The target was the NIF system FeS cluster assembly NifU C-terminal domain-containing protein from Halobacteria.

Target sequence: MEADTSTTSNRASEDVDALLEEVASFLRRNFPQIAMHGGNAAIQDLDPESGEVWIQLSGACGGCGISPMTTQAIQSRLPMEIDDITEVHIHTV

Starting antibody Fv, with VH and VL each numbered sequentially: VH: QVQLVQSGAEVKKPGSSVKVSCKASGYTFSLYPIHWVRQAPGQGLEWMGIINYLFGTTYYNQRFKGRVTITADESTSTAYMELSSLRSEDTAVYYCARNWPYSGALAYWGQGTLVTVSS VL: DIVMTQTPLSLSVTPGQPASISCRSSQSLQLSKNIYLLHWYLQKPGQSPQLLIYKASSRASGVPDRFSGSGSGTDFTLKISRVEAEDVGVYYCMQSLNNSTTFGQGTKLEIK

All structures and binding outcomes here are computer predictions, not measurements.

## Candidate 1: VH T57L

VH T57L ranked level with the starting design, which remained the running best. In CDR-H2, threonine had both touched and hydrogen-bonded to target N40. Leucine kept the contact without the bond, suggesting that the hydroxyl was dispensable.

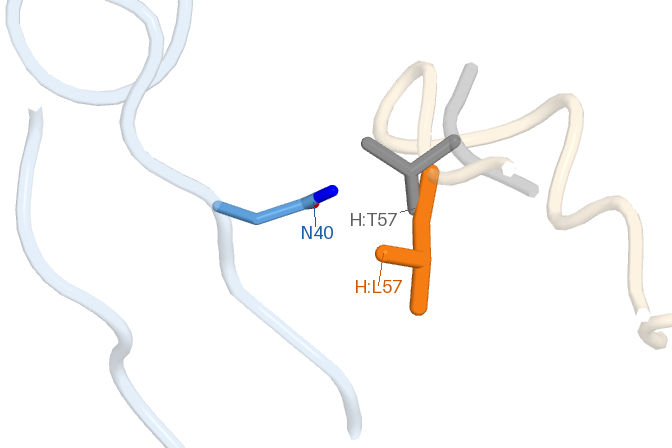
VH T57L beside target N40, with the old side chain gray, the new one orange and the target blue. Each close-up shows one of several predicted models, with close polar atoms joined by dashes; a bond that most other predictions lack is treated as absent in the text.

## Candidate 2: VH F55Y

VH F55Y left predicted affinity about the same and was set aside. This CDR-H2 ring lay among target L27, R28, A35, N40 and A41. Tyrosine added hydrogen bonds to the target backbone at L27 and F31, perhaps only repaying the cost of taking its hydroxyl out of water.

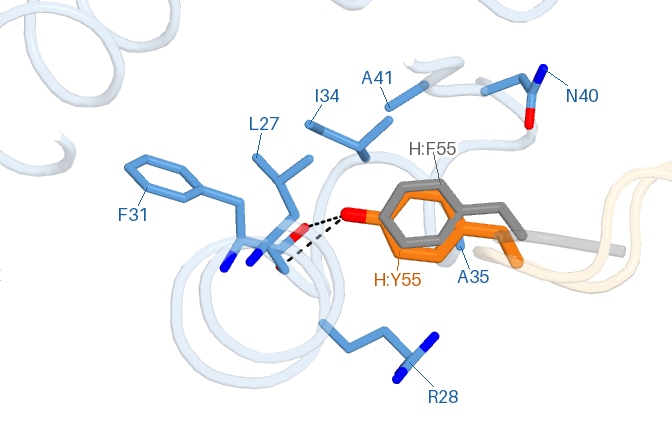
VH F55Y among target L27, R28, F31, I34, A35, N40 and A41.

## Candidate 3: VH N52D

VH N52D was computed to be neutral and was not kept. The CDR-H2 asparagine only grazed target A41 and A42. Aspartate also brushed target N40, but its charge found no firm partner.

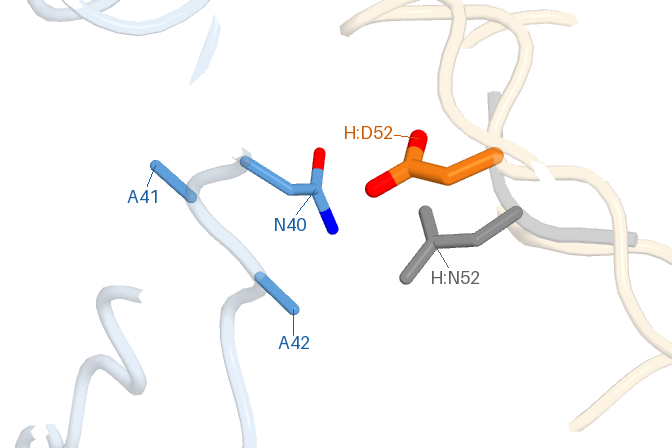
VH N52D near target N40, A41 and A42.

## Candidate 4: VH L54I

Predicted affinity rose with VH L54I, which became the running best. Leucine had rested against target A24, R28 and A41. Isoleucine traded the R28 packing for target L27 and I43 while keeping its backbone hydrogen bond to R28. Its branching probably fitted the hydrophobic surface between helix and strand better. Its CDR-H2 neighbors VH Y53 and F55 also gained contact with target A24 and I34, respectively.

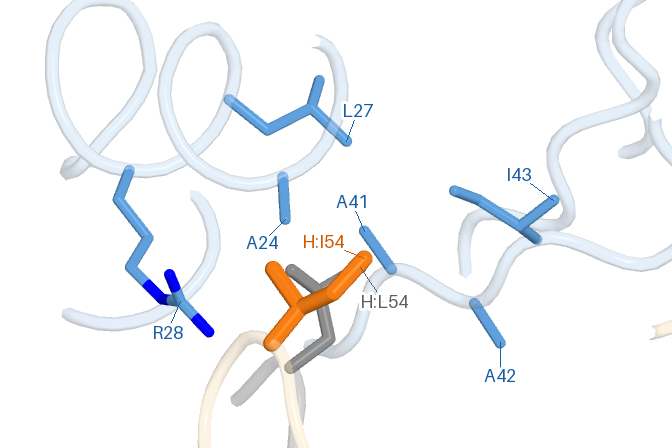
VH L54I with target A24, L27, R28, A41, A42 and I43.

## Candidate 5: VH F55Y

Retried alongside VH I54, VH F55Y tied with the running best and was dropped. The hydroxyl again reached the backbone of target L27 and F31, with the ring's packing preserved. Elsewhere, VH W100 lost contact with target S13 and V16.

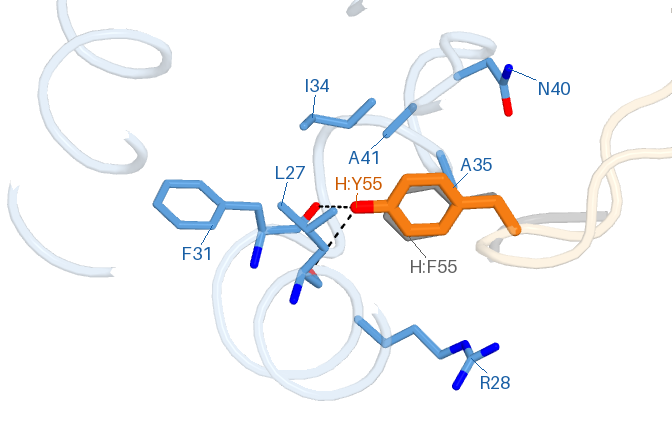
VH F55Y with target L27, F31 and surrounding residues.

## Candidate 6: VL K55A

VL K55A ranked lower and was discarded. The CDR-L2 lysine had lain against target D45 and formed a salt bridge with it. Alanine, short and uncharged, made no lasting contact, a likely reason for the drop. VH Y59 also lost its hold on target N40 and S58.

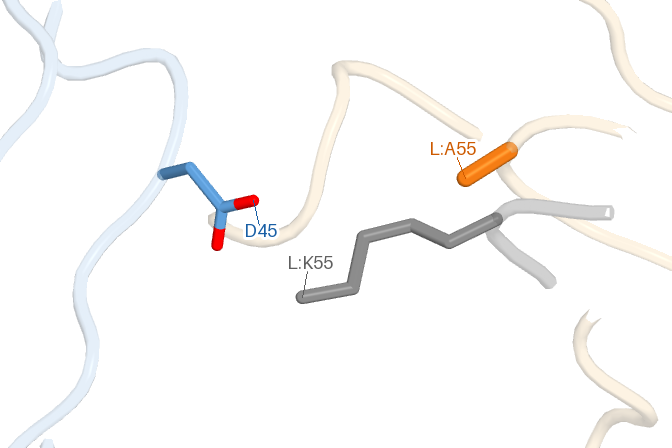
VL K55A near target D45.

## Candidate 7: VL K55R

VL K55R was inferior by the score and was not kept. Arginine preserved the salt bridge to target D45 but not lysine's packing, and VH Y59 again let go of target N40 and S58. Positive charge alone was apparently insufficient.

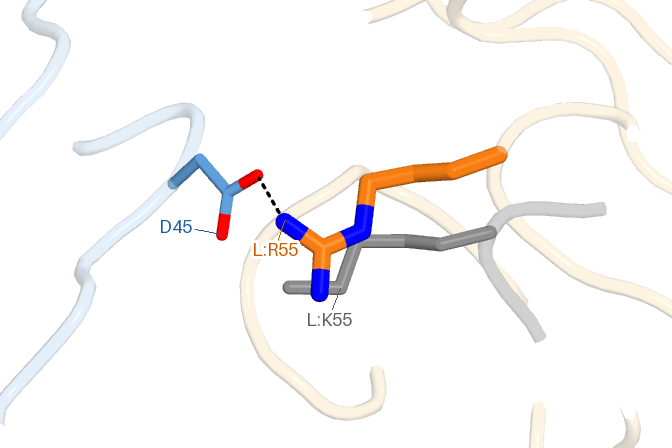
VL K55R beside target D45.

## Candidate 8: VH Y53L + VH T57N

VH Y53L + VH T57N was computed to be unfavorable and was dropped. Leucine kept the backbone hydrogen bond to target R28 but lost the ring's contact with target A24. Asparagine moved the hydrogen bond at VH 57 from target N40 to the backbone of target G39. Neither swap could be blamed separately.

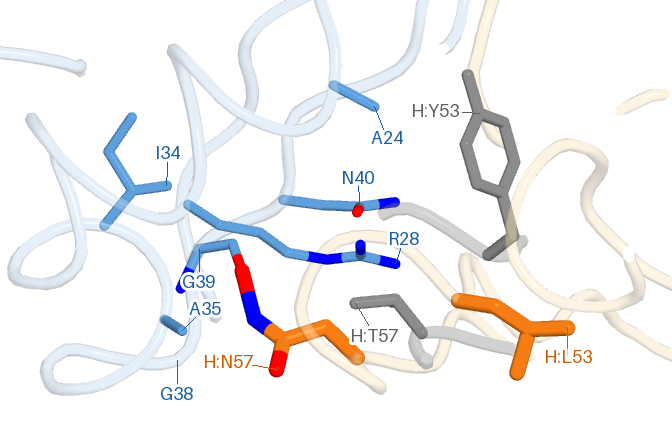
VH Y53L + VH T57N with target residues including A24, R28, G39 and N40.

## Candidate 9: VH L31F + VH Y102L

Predicted affinity fell sharply with VH L31F + VH Y102L, so the running best stood. In CDR-H1, phenylalanine kept target E21 but lost D17. In CDR-H3, leucine kept target L20 and L46 but lost V16 and D45. VL K55 also stopped packing against target D45. Thinner contact across these loops may explain the fall, though neither swap was isolated.

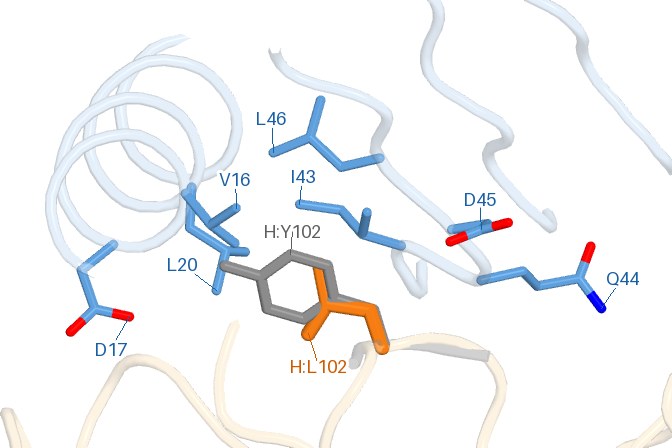
VH Y102L with target residues including V16, L20, D45 and L46.

## Candidate 10: VH Y102F + VL S32D

VH Y102F + VL S32D ranked about the same and was not adopted. Phenylalanine retained target V16, D45 and L46 while losing L20. In CDR-L1, aspartate reproduced serine's packing and hydrogen bond with target W54, whose indole NH can donate to either side chain.

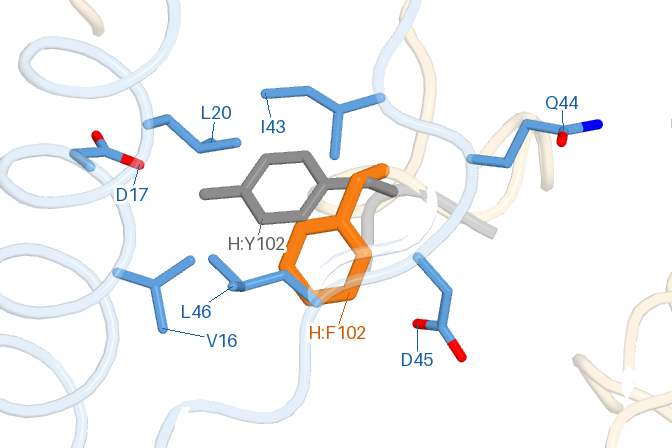
VH Y102F near target V16, D17, L20 and I43 through L46.

## Candidate 11: VH Y53F

VH Y53F was superior by the score and joined VH L54I in the running best. Tyrosine had contacted target A24 and bonded through its backbone to target R28, whereas phenylalanine merely skimmed R28. VH I54 lost the equivalent interactions too. VH Y102 gained a main-chain hydrogen bond with target D45, but the contacts did not clearly explain the improvement.

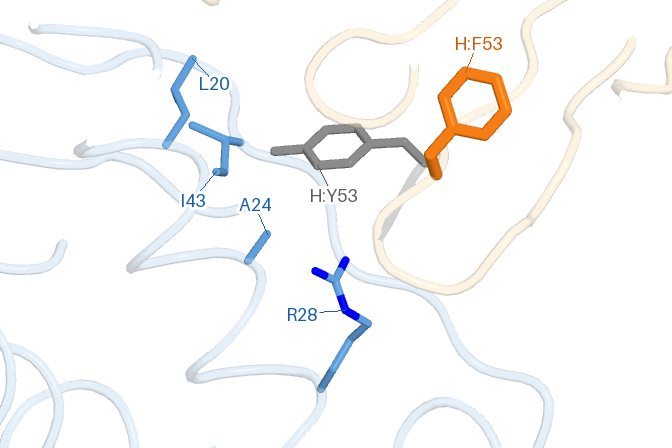
VH Y53F with target L20, A24, R28 and I43.

## Candidate 12: VH W100D + VH Y102N

VH W100D + VH Y102N made little difference to predicted affinity and was set aside. Tryptophan had only brushed target S13, and aspartate found no stable partner. Asparagine touched target V16, giving up tyrosine's contacts with target L20, I43 and D45. VH L31 and P101 picked up target L20, possibly compensating.

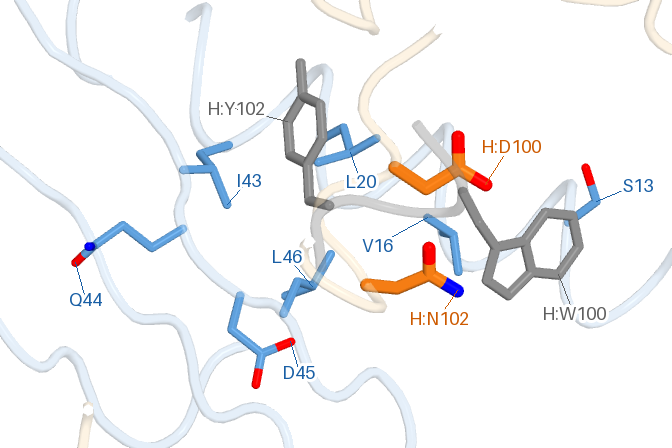
VH W100D + VH Y102N with target S13, V16, L20 and I43 through L46.

## Candidate 13: VH Y59A

VH Y59A was neutral by the score and was not retained. Truncating this CDR-H2 tyrosine removed hydrogen bonds to target N40 and S58. They seemed to add little net benefit, perhaps because water could serve those polar groups equally well.

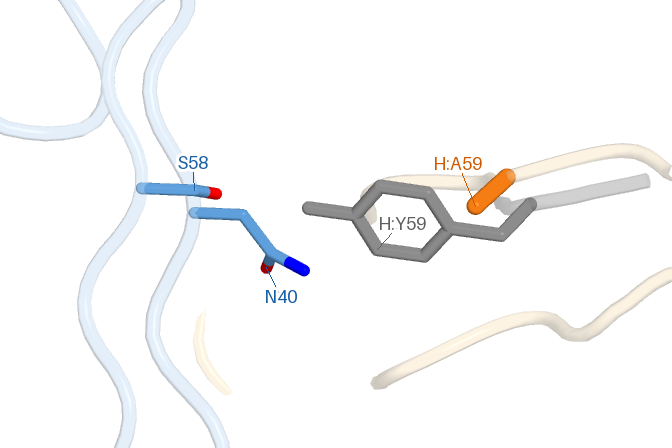
VH Y59A near target N40 and S58.

## Candidate 14: VH Y32V

VH Y32V ranked lower, leaving the running best in place. The CDR-H1 tyrosine had hydrogen-bonded to target D17 and leaned against both D17 and L20. Valine held neither, presumably lacking the reach and hydroxyl that suited this partly acidic, partly hydrophobic helix face.

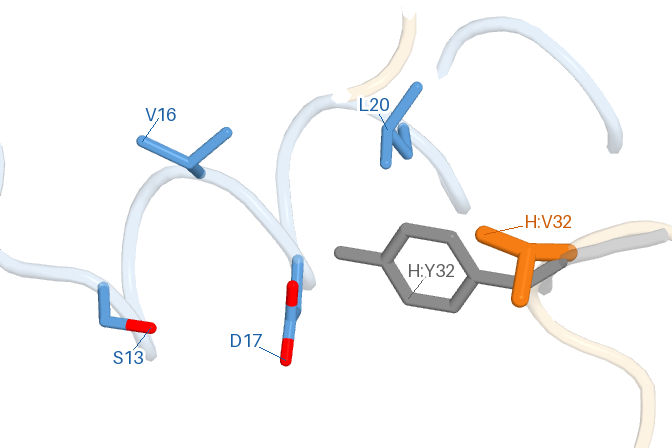
VH Y32V with target S13, V16, D17 and L20.

## Candidate 15: VL K55Y

VL K55Y was computed to be strongly unfavorable and was discarded. Tyrosine still touched target D45, but a hydrogen bond replaced the salt bridge. VH Y102 lost its main-chain bond to that aspartate, while VH I54 and VL S32 lost packing against target A41 and W54, respectively. The bulky, neutral ring may have unsettled the wider interface.

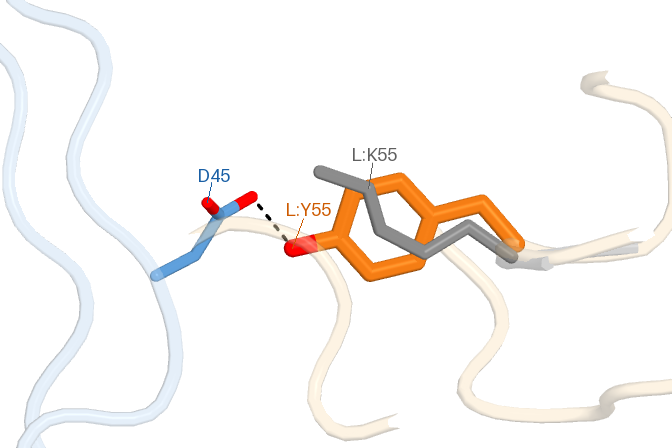
VL K55Y beside target D45, with the old binder laid onto the new pose.

## Candidate 16: VH F55Y + VH S103G

VH F55Y + VH S103G ranked higher, and both swaps entered the running best. Tyrosine again added bonds to the backbone of target L27 and F31. In CDR-H3, serine had scarcely reached target Q44 and D45, whereas glycine's backbone bonded to the Q44 main chain and to D45. VH P101 gained a main-chain bond with target L46 and contact with target L20, as VH Y102 released L20 and its D45 bond.

Glycine's flexibility plausibly let the loop settle along the target strand. The earlier ties for VH F55Y hinted at this too, but VH S103G was never tried alone, so the credit belonged to the pair.

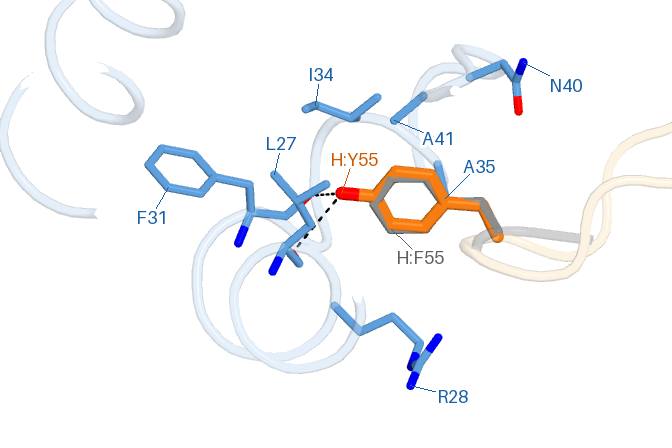
VH F55Y surrounded by target L27, R28, F31, I34, A35, N40 and A41.

## Candidate 17: VH T57V + VH G104N

Predicted affinity held roughly steady with VH T57V + VH G104N, and neither swap was kept. Valine touched target N40 without threonine's hydrogen bond. Where the CDR-H3 glycine had grazed target Q44, asparagine pressed against it and bonded to the backbone of target I43. VH I54 lost target A41 and I43, possibly offsetting those gains.

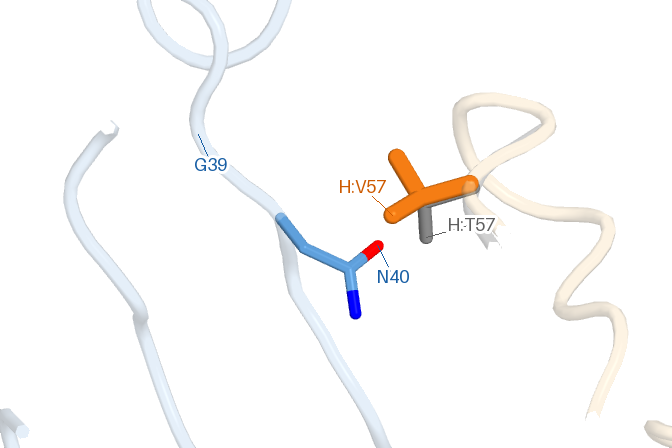
VH T57V beside target G39 and N40.

## Candidate 18: VH G104K + VL I35T

VH G104K + VL I35T ranked alongside the running best and did not replace it. Lysine reached beyond glycine to contact target I43 and Q44 and hydrogen-bond to Q56. In CDR-L1, threonine gave up isoleucine's contact with target W54, and VL S32 lost its bond to that ring. Gains and losses may have cancelled.

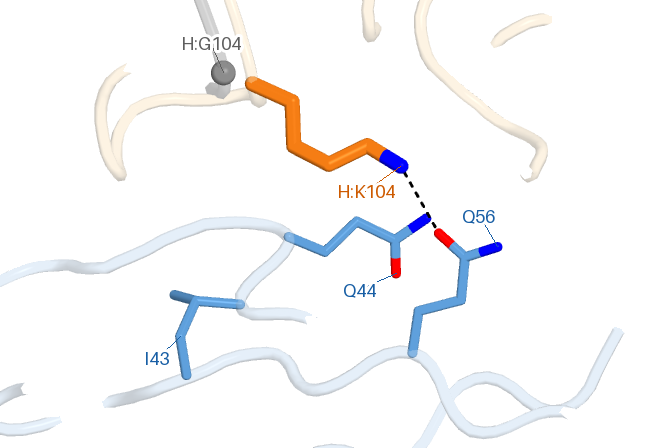
VH G104K with target I43, Q44 and Q56.

## The final design and what the predictions favor

The overall best was candidate 16, carrying VH Y53F + L54I + F55Y + S103G with VL unchanged. It ranked far higher than the start, with a confidently predicted interface.

Final sequence: VH: QVQLVQSGAEVKKPGSSVKVSCKASGYTFSLYPIHWVRQAPGQGLEWMGIINFIYGTTYYNQRFKGRVTITADESTSTAYMELSSLRSEDTAVYYCARNWPYGGALAYWGQGTLVTVSS VL: DIVMTQTPLSLSVTPGQPASISCRSSQSLQLSKNIYLLHWYLQKPGQSPQLLIYKASSRASGVPDRFSGSGSGTDFTLKISRVEAEDVGVYYCMQSLNNSTTFGQGTKLEIK

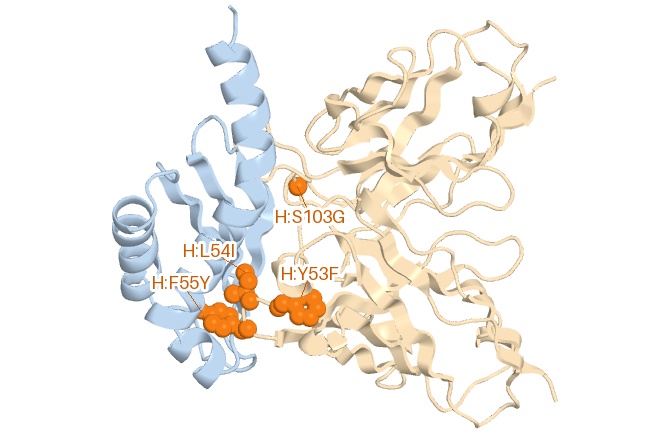
The final complex, with the target pale blue, the binder pale orange and side chains that differ from the start as orange spheres.

The predictions favored a closely fitted, largely hydrophobic CDR-H2: phenylalanine at VH 53, isoleucine at VH 54 against target L27, A41 and I43, and an aromatic ring at VH 55 beside target R28, I34 and A35. They also favored tyrosine at VH 32 against target D17 and L20, and lysine at VL 55 against target D45. In the best model, VH P101 and G103 paired their backbones with the target strand from Q44 to L46, while the aliphatic VL L31 and I35 and the small, polar VL S32 gathered around target W54.

The predictions argued against replacing VL K55, even with arginine, against shortening VH Y32 to valine, and against the pairs VH L31F + Y102L and VH Y53L + T57N. Removing hydrogen bonds at VH 57 or 59, or adding them through VH F55Y alone, changed little. Overall, computed binding seemed to reward shape fit, backbone pairing and a well-placed salt bridge more than extra side-chain hydrogen bonds.